# Side-chain replacements in a minibinder for an MmcB-related protein

The target is the DNA repair protein MmcB-related protein from Alphaproteobacteria.

Target sequence: MGYAPLAEVTLPNGRRADLMALGRKGDIIIVEVKSGLEDFRIDRKWPDYAPYCDGFYFAVAPYFPEGILPDEPGLIVADAFGGAVIREAPVAPLAPARRKALTLAFARLGAMRAAGVKADTL

Starting binder sequence: DEEEELTEEELEEEYEEMLRSESRYPSKREAVAAVAEILAARGADGDGGADLVYDEEYGVYVQRSFAARFREYRERRERFRRRRRRR

All structures and binding effects described here come from computational prediction, and none has been measured.

## 1. E12→K and L19→Y

With E12→K and L19→Y in its first helix, the binder ranks about the same, so the starting sequence remains the working design. Lysine keeps the glutamate's contact with target F40 but, being positive, gives up the salt bridge to target R41. At position 19, leucine rests on target L37, whereas tyrosine lies against target Y63. The two effects may be small, or they may cancel.

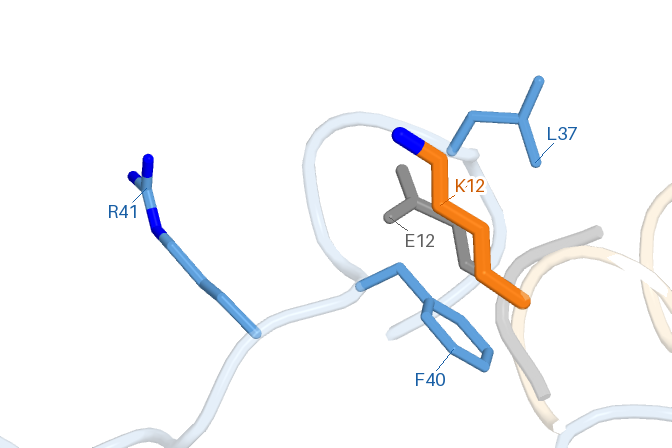
E12→K near target L37, F40 and R41, with the old side chain gray, the new one orange and target residues blue. Dashes in these pictures mark polar contacts in a single prediction; the text goes by what most predictions agree on, which may be fewer bonds.

## 2. Y15→F and V32→K

Combining Y15→F in the first helix with V32→K in the second gives a better predicted binder, which becomes the working design. Phenylalanine keeps the tyrosine's contacts with target L37, Y63, F64 and P65 and adds G36; this largely nonpolar patch appears not to need a hydroxyl.

Valine 32 touches target L19 and V33. Lysine still lies along V33, while its charged tip forms salt bridges with target E8 and D18. Either replacement could account for the gain.

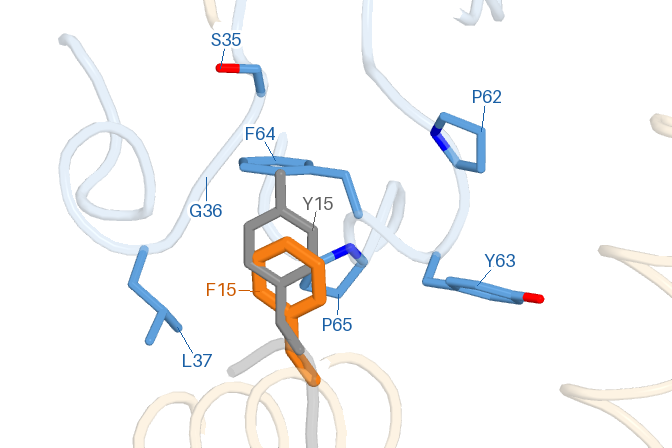
Y15→F among target G36, L37, Y63, F64 and P65.

## 3. F15→L and R24→M

Predicted affinity decreases sharply with F15→L and the loop replacement R24→M, and both are discarded. Leucine holds target L37 and P65 but no longer reaches G36, Y63 or F64. Arginine 24 has no stable partner on the target, and methionine only grazes Y63. Losing the broad aromatic ring is a plausible cause, although the loop replacement may contribute.

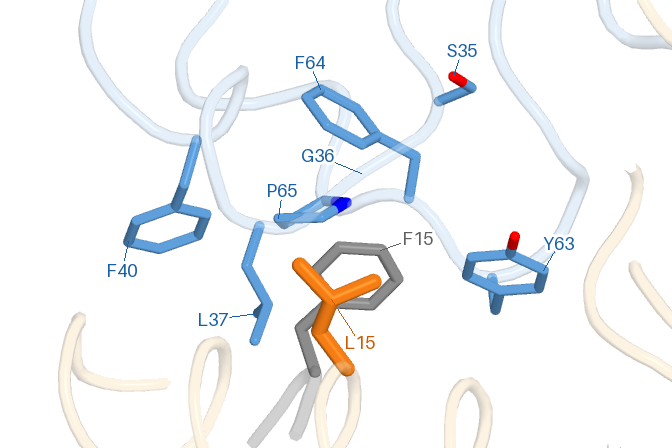
F15→L beside target L37, Y63, F64 and P65.

## 4. K28→R

The mutant carrying K28→R, in the second helix, ranks level with the working design and is not adopted. Arginine preserves the salt bridges to target D18 and D39, while losing a backbone hydrogen bond to target S35 and close packing against D39. Positive charge seems to matter more here than the shape of the group bearing it.

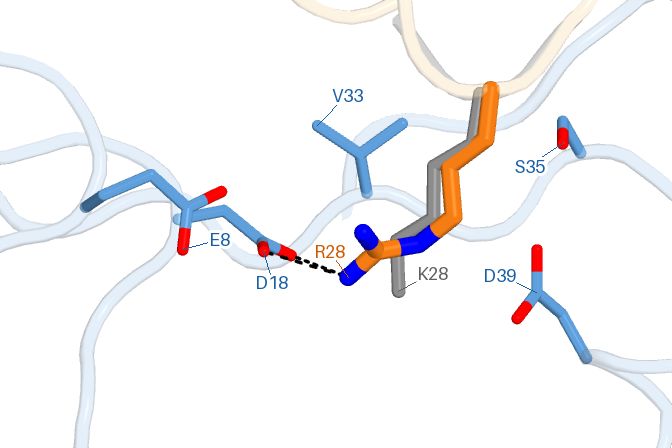
K28→R near target D18, S35 and D39.

## 5. R42→E and R69→K

R42→E in the second helix and R69→K in the third make the binder less likely to bind, by the model, and neither is kept. Arginine 42 lies on target V85 and pairs with target E88; glutamate abandons both for a salt bridge with target R24. Arginine 69 pairs with target D79 and rests on F81, whereas lysine touches P62 instead. The new ion pair evidently fails to compensate, but the cost cannot be divided between the two positions.

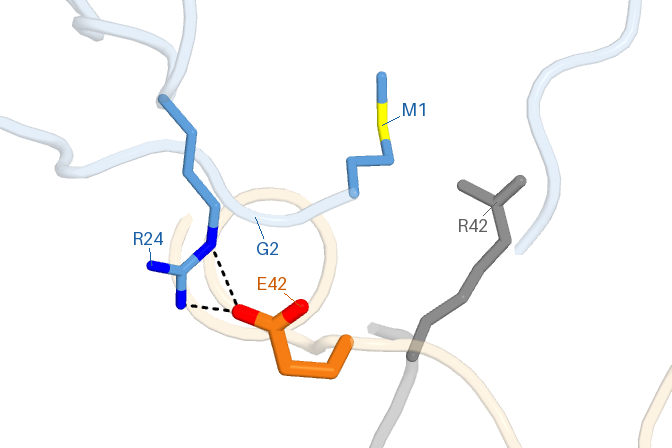
R42→E with target M1, G2 and R24, the old binder superimposed on the new pose.

## 6. Y73→W and R76→L

Two replacements in the third helix, Y73→W and R76→L, yield a poorer predicted binder and are set aside. Tyrosine lies against target P62, Y63 and D79 and hydrogen-bonds to D79. Tryptophan keeps P62 and reaches target V77 and I86, but loses the rest. Leucine 76 still touches target Y63, without the arginine's hydrogen bond. Added nonpolar contact appears to be a poor trade for these polar links.

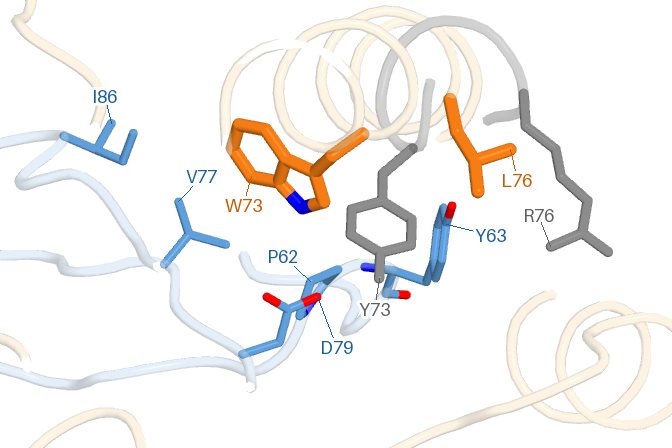
Y73→W and R76→L with target P62, Y63, V77, D79 and I86.

## 7. G43→N

Predicted affinity is essentially unchanged by G43→N, in the loop after the second helix, and the working design stands. Glycine only brushes target G2, and asparagine makes similarly faint contact with target M1 and Y3. This peripheral position apparently offers the added amide little to do.

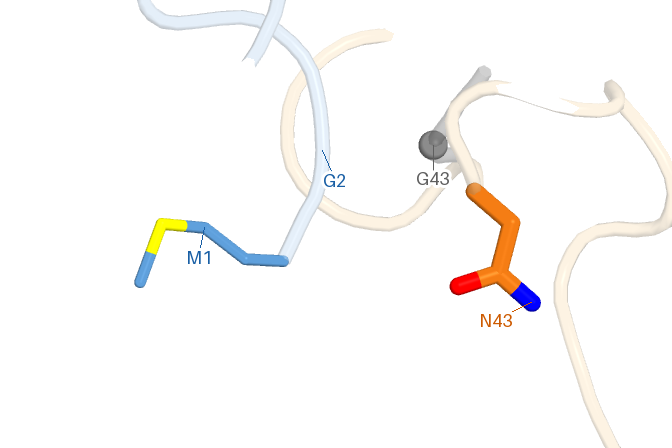
G43→N near target M1 and G2.

## 8. A31→V

With A31→V in the second helix, predicted affinity increases, and this mutant becomes the working design. Alanine scarcely reaches target V33 and S35, whereas valine sits against V33 and A61. Its extra methyl groups probably fill a small nonpolar gap. The nearby binder loop also gains hydrogen bonds, from Y25 to the backbone of target F64 and through a backbone link between P26 and target S35.

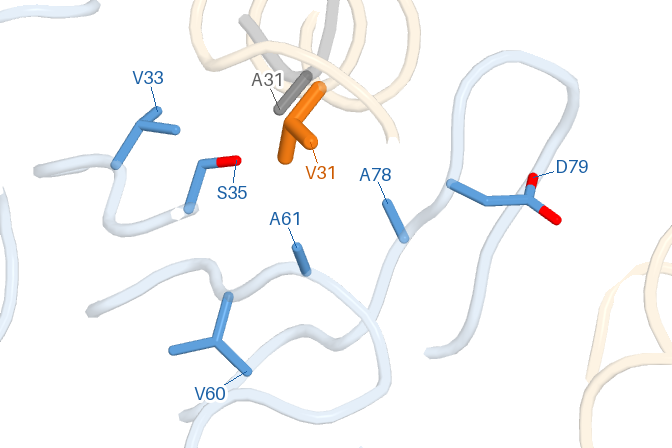
A31→V among target V33, S35, V60 and A61.

## 9. K28→R

Made in the new working design, K28→R again leaves the ranking about where it was, and lysine stays. Arginine retains the salt bridges to target D18 and D39 but loses contact with target V33. Binder Y25 shifts its hydrogen bond from the backbone of target F64 to that of P62, and P26 loses its bond to target S35, with no evident net cost.

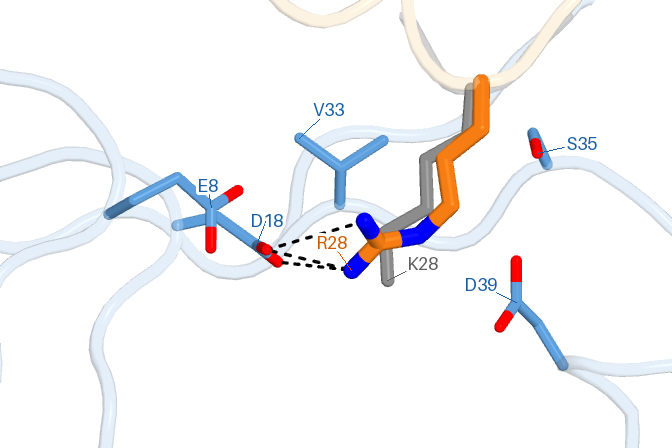
K28→R near target D18, V33 and D39.

## 10. F15→N

The single replacement F15→N ranks lower and is not carried forward. Of the patch that phenylalanine covers, asparagine touches only target P65. Binder E12 and E16 also lose their contacts with target F40 and L37, respectively. A small polar amide seems ill suited to this surface, in keeping with the result for the mutant containing leucine here.

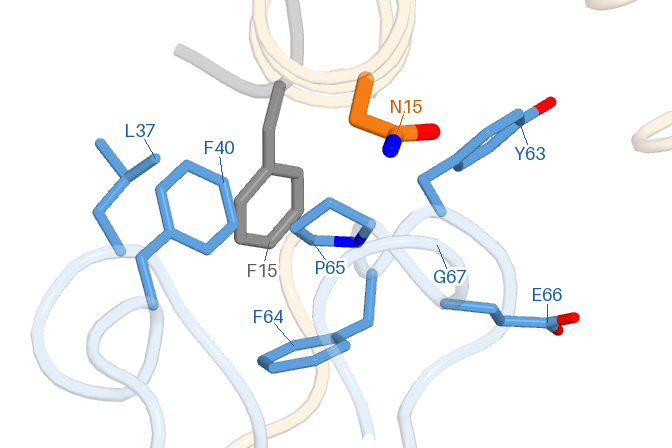
F15→N beside target L37, Y63, F64 and P65.

## 11. K28→R and R42→M

Pairing K28→R with R42→M produces a much poorer predicted binder, so the working design is retained. Arginine 28 keeps the salt bridges to target D18 and D39 and adds a hydrogen bond to the backbone of target V33. Methionine 42 rests on target V85 but loses the arginine's salt bridge to E88 and hydrogen bond to Y57.

Because K28→R alone makes little difference in this background, R42→M is the likelier cause. Both mutants that remove the positive charge at position 42 rank lower, which suggests that the link to target E88 matters.

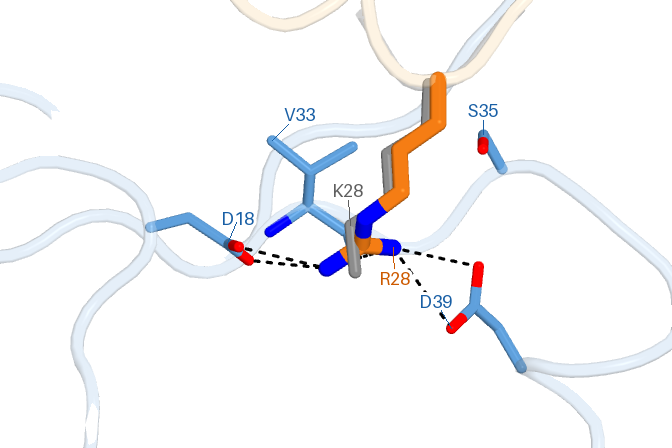
K28→R with target D18, V33, S35 and D39.

## 12. V62→Y and F66→L

V62→Y in the second strand, together with F66→L in the third helix, ranks far lower, and the pair is dropped. Tyrosine keeps the valine's contact with target A84 and adds I86. Phenylalanine 66 spans target D79, G82, G83 and A84, while leucine reaches only the glycines.

Glycines leave backbone exposed, a surface that a flat ring covers well. Reduced coverage may explain the decline, though the bulkier tyrosine could also disturb the fit.

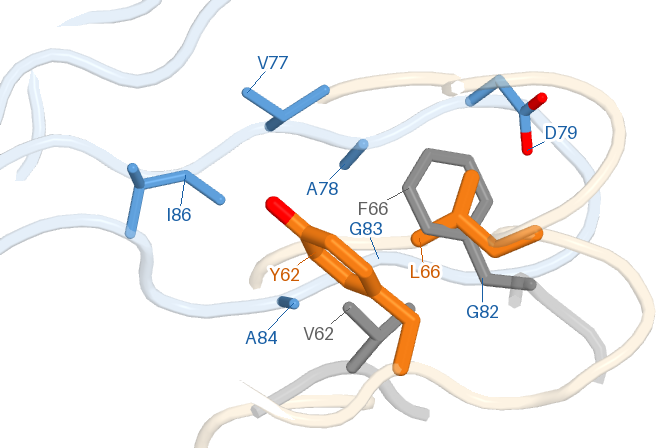
V62→Y and F66→L near target D79, G82, G83, A84 and I86.

## 13. E12→L and L52→F

The mutant with E12→L and L52→F is more likely to bind, by the model, and takes over as the working design. Leucine touches target F40, as glutamate does, but offers that ring a wholly nonpolar partner. Position 52, in the first strand, has no lasting target contact with either side chain, so any effect there is presumably indirect.

Elsewhere, binder F66 gains contact with target A78, and binder K28 loses its salt bridge to target D18. The contacts do not settle which replacement helps.

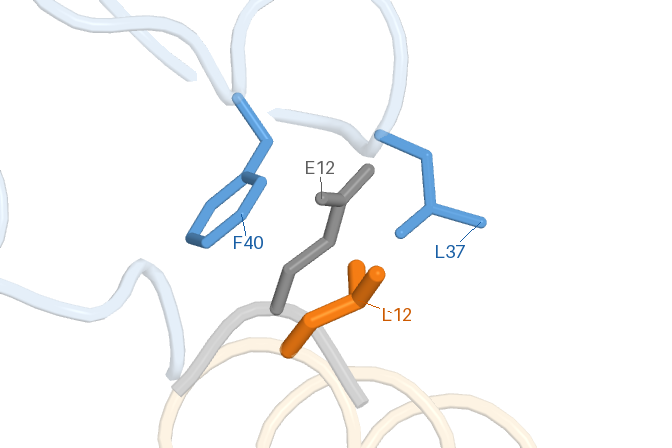
E12→L beside target L37 and F40.

## 14. D1→E and L19→F

Predicted affinity decreases with D1→E and L19→F, and neither is retained. The binder's first residue has no persistent target contact in either form. Phenylalanine 19 keeps the leucine's contact with target L37 and adds G36, which does not itself explain a decline.

Farther away, binder Y73 loses its hydrogen bond to target D79, and binder P26 and E30 lose contact with target P62 and A80, respectively. The ring may shift the binder slightly, although tyrosine at this position is tolerated in the first mutant.

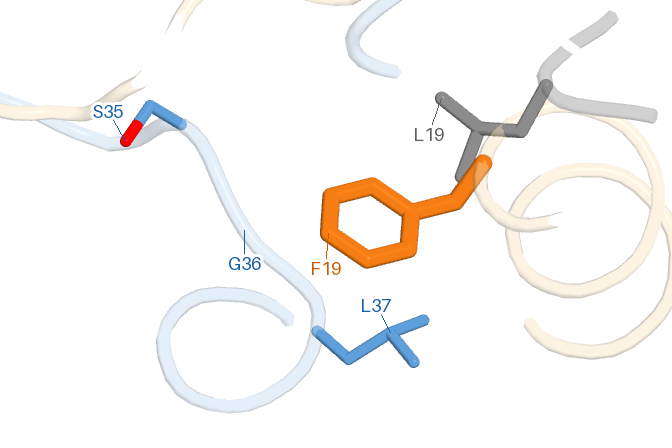
L19→F near target S35, G36 and L37.

## 15. M18→L

M18→L, in the first helix, is about as likely to bind as the working design, by the model, and methionine is kept. Both side chains rest against target Y63, which seems to accept either medium-sized nonpolar partner.

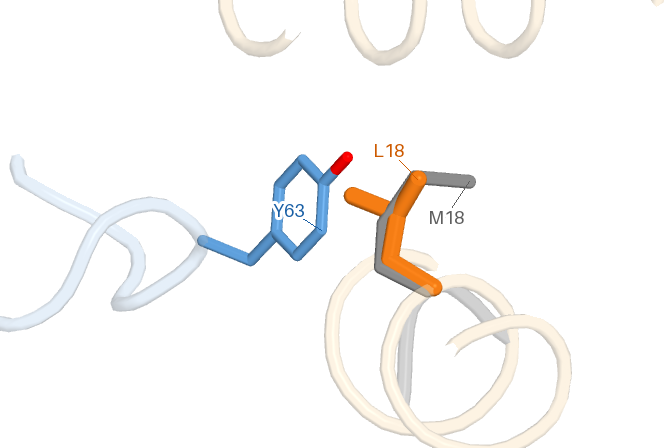
M18→L beside target Y63.

## 16. E8→Q and A40→V

The ranking holds roughly steady with E8→Q in the first helix and A40→V in the second, and the pair is not adopted. Binder E8 lies against target F40, whereas glutamine only skims F40, I42 and I68. Alanine 40 forms a backbone hydrogen bond with target G2; valine loses it but touches target P5. These exchanges at the margins bring no apparent net advantage.

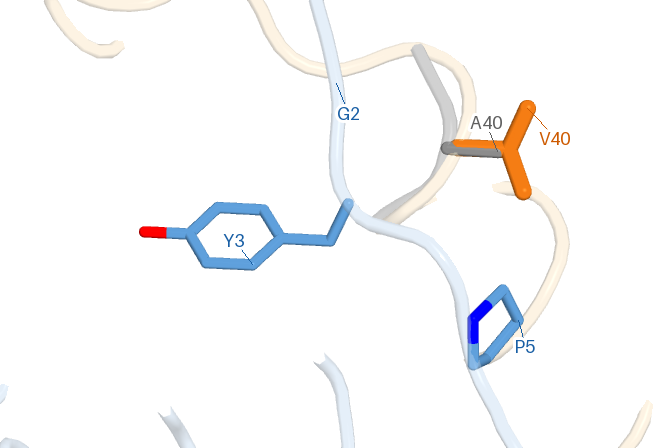
A40→V near target G2, Y3 and P5.

## The final design

The best design is the thirteenth mutant, which carries E12→L, Y15→F, A31→V, V32→K and L52→F. It ranks far higher than the starting binder, and its interface is predicted with confidence.

Final binder sequence: DEEEELTEEELLEEFEEMLRSESRYPSKREVKAAVAEILAARGADGDGGADFVYDEEYGVYVQRSFAARFREYRERRERFRRRRRRR

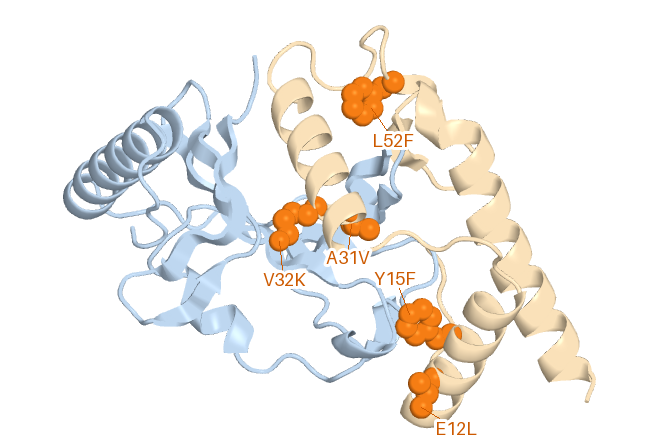
The whole final complex, with the target pale blue, the binder pale orange and side chains that differ from the start shown as orange spheres.

## What the target wants from a binder

The predictions favor nonpolar side chains fitted to each patch. Binder position 15 suits an aromatic ring over target G36, L37 and Y63 to P65, and position 66 appears to want one over the turn around target G82 and G83. Valine at 31, against target V33 and A61, is the only gain isolated to a single replacement. Leucine at 12, beside target F40, is favored in combination with phenylalanine at 52.

The target's acidic residues call for positive partners: binder K32 for target E8 and D18, lysine or arginine at 28 for D39, R42 for E88, and probably R69 for D79. The hydrogen bonds from binder Y73 to target D79 and from binder R76 to target Y63 also seem worth preserving.

The predictions argue against shrinking the rings at 15 and 66, removing the positive charge at 42, or trading the third helix's hydrogen bonds for nonpolar bulk, although most of this evidence comes from paired replacements. Extra size appears useful where it fills a gap, as at 31, but brings no predicted benefit in the mutants enlarged at 19, 40 or 43.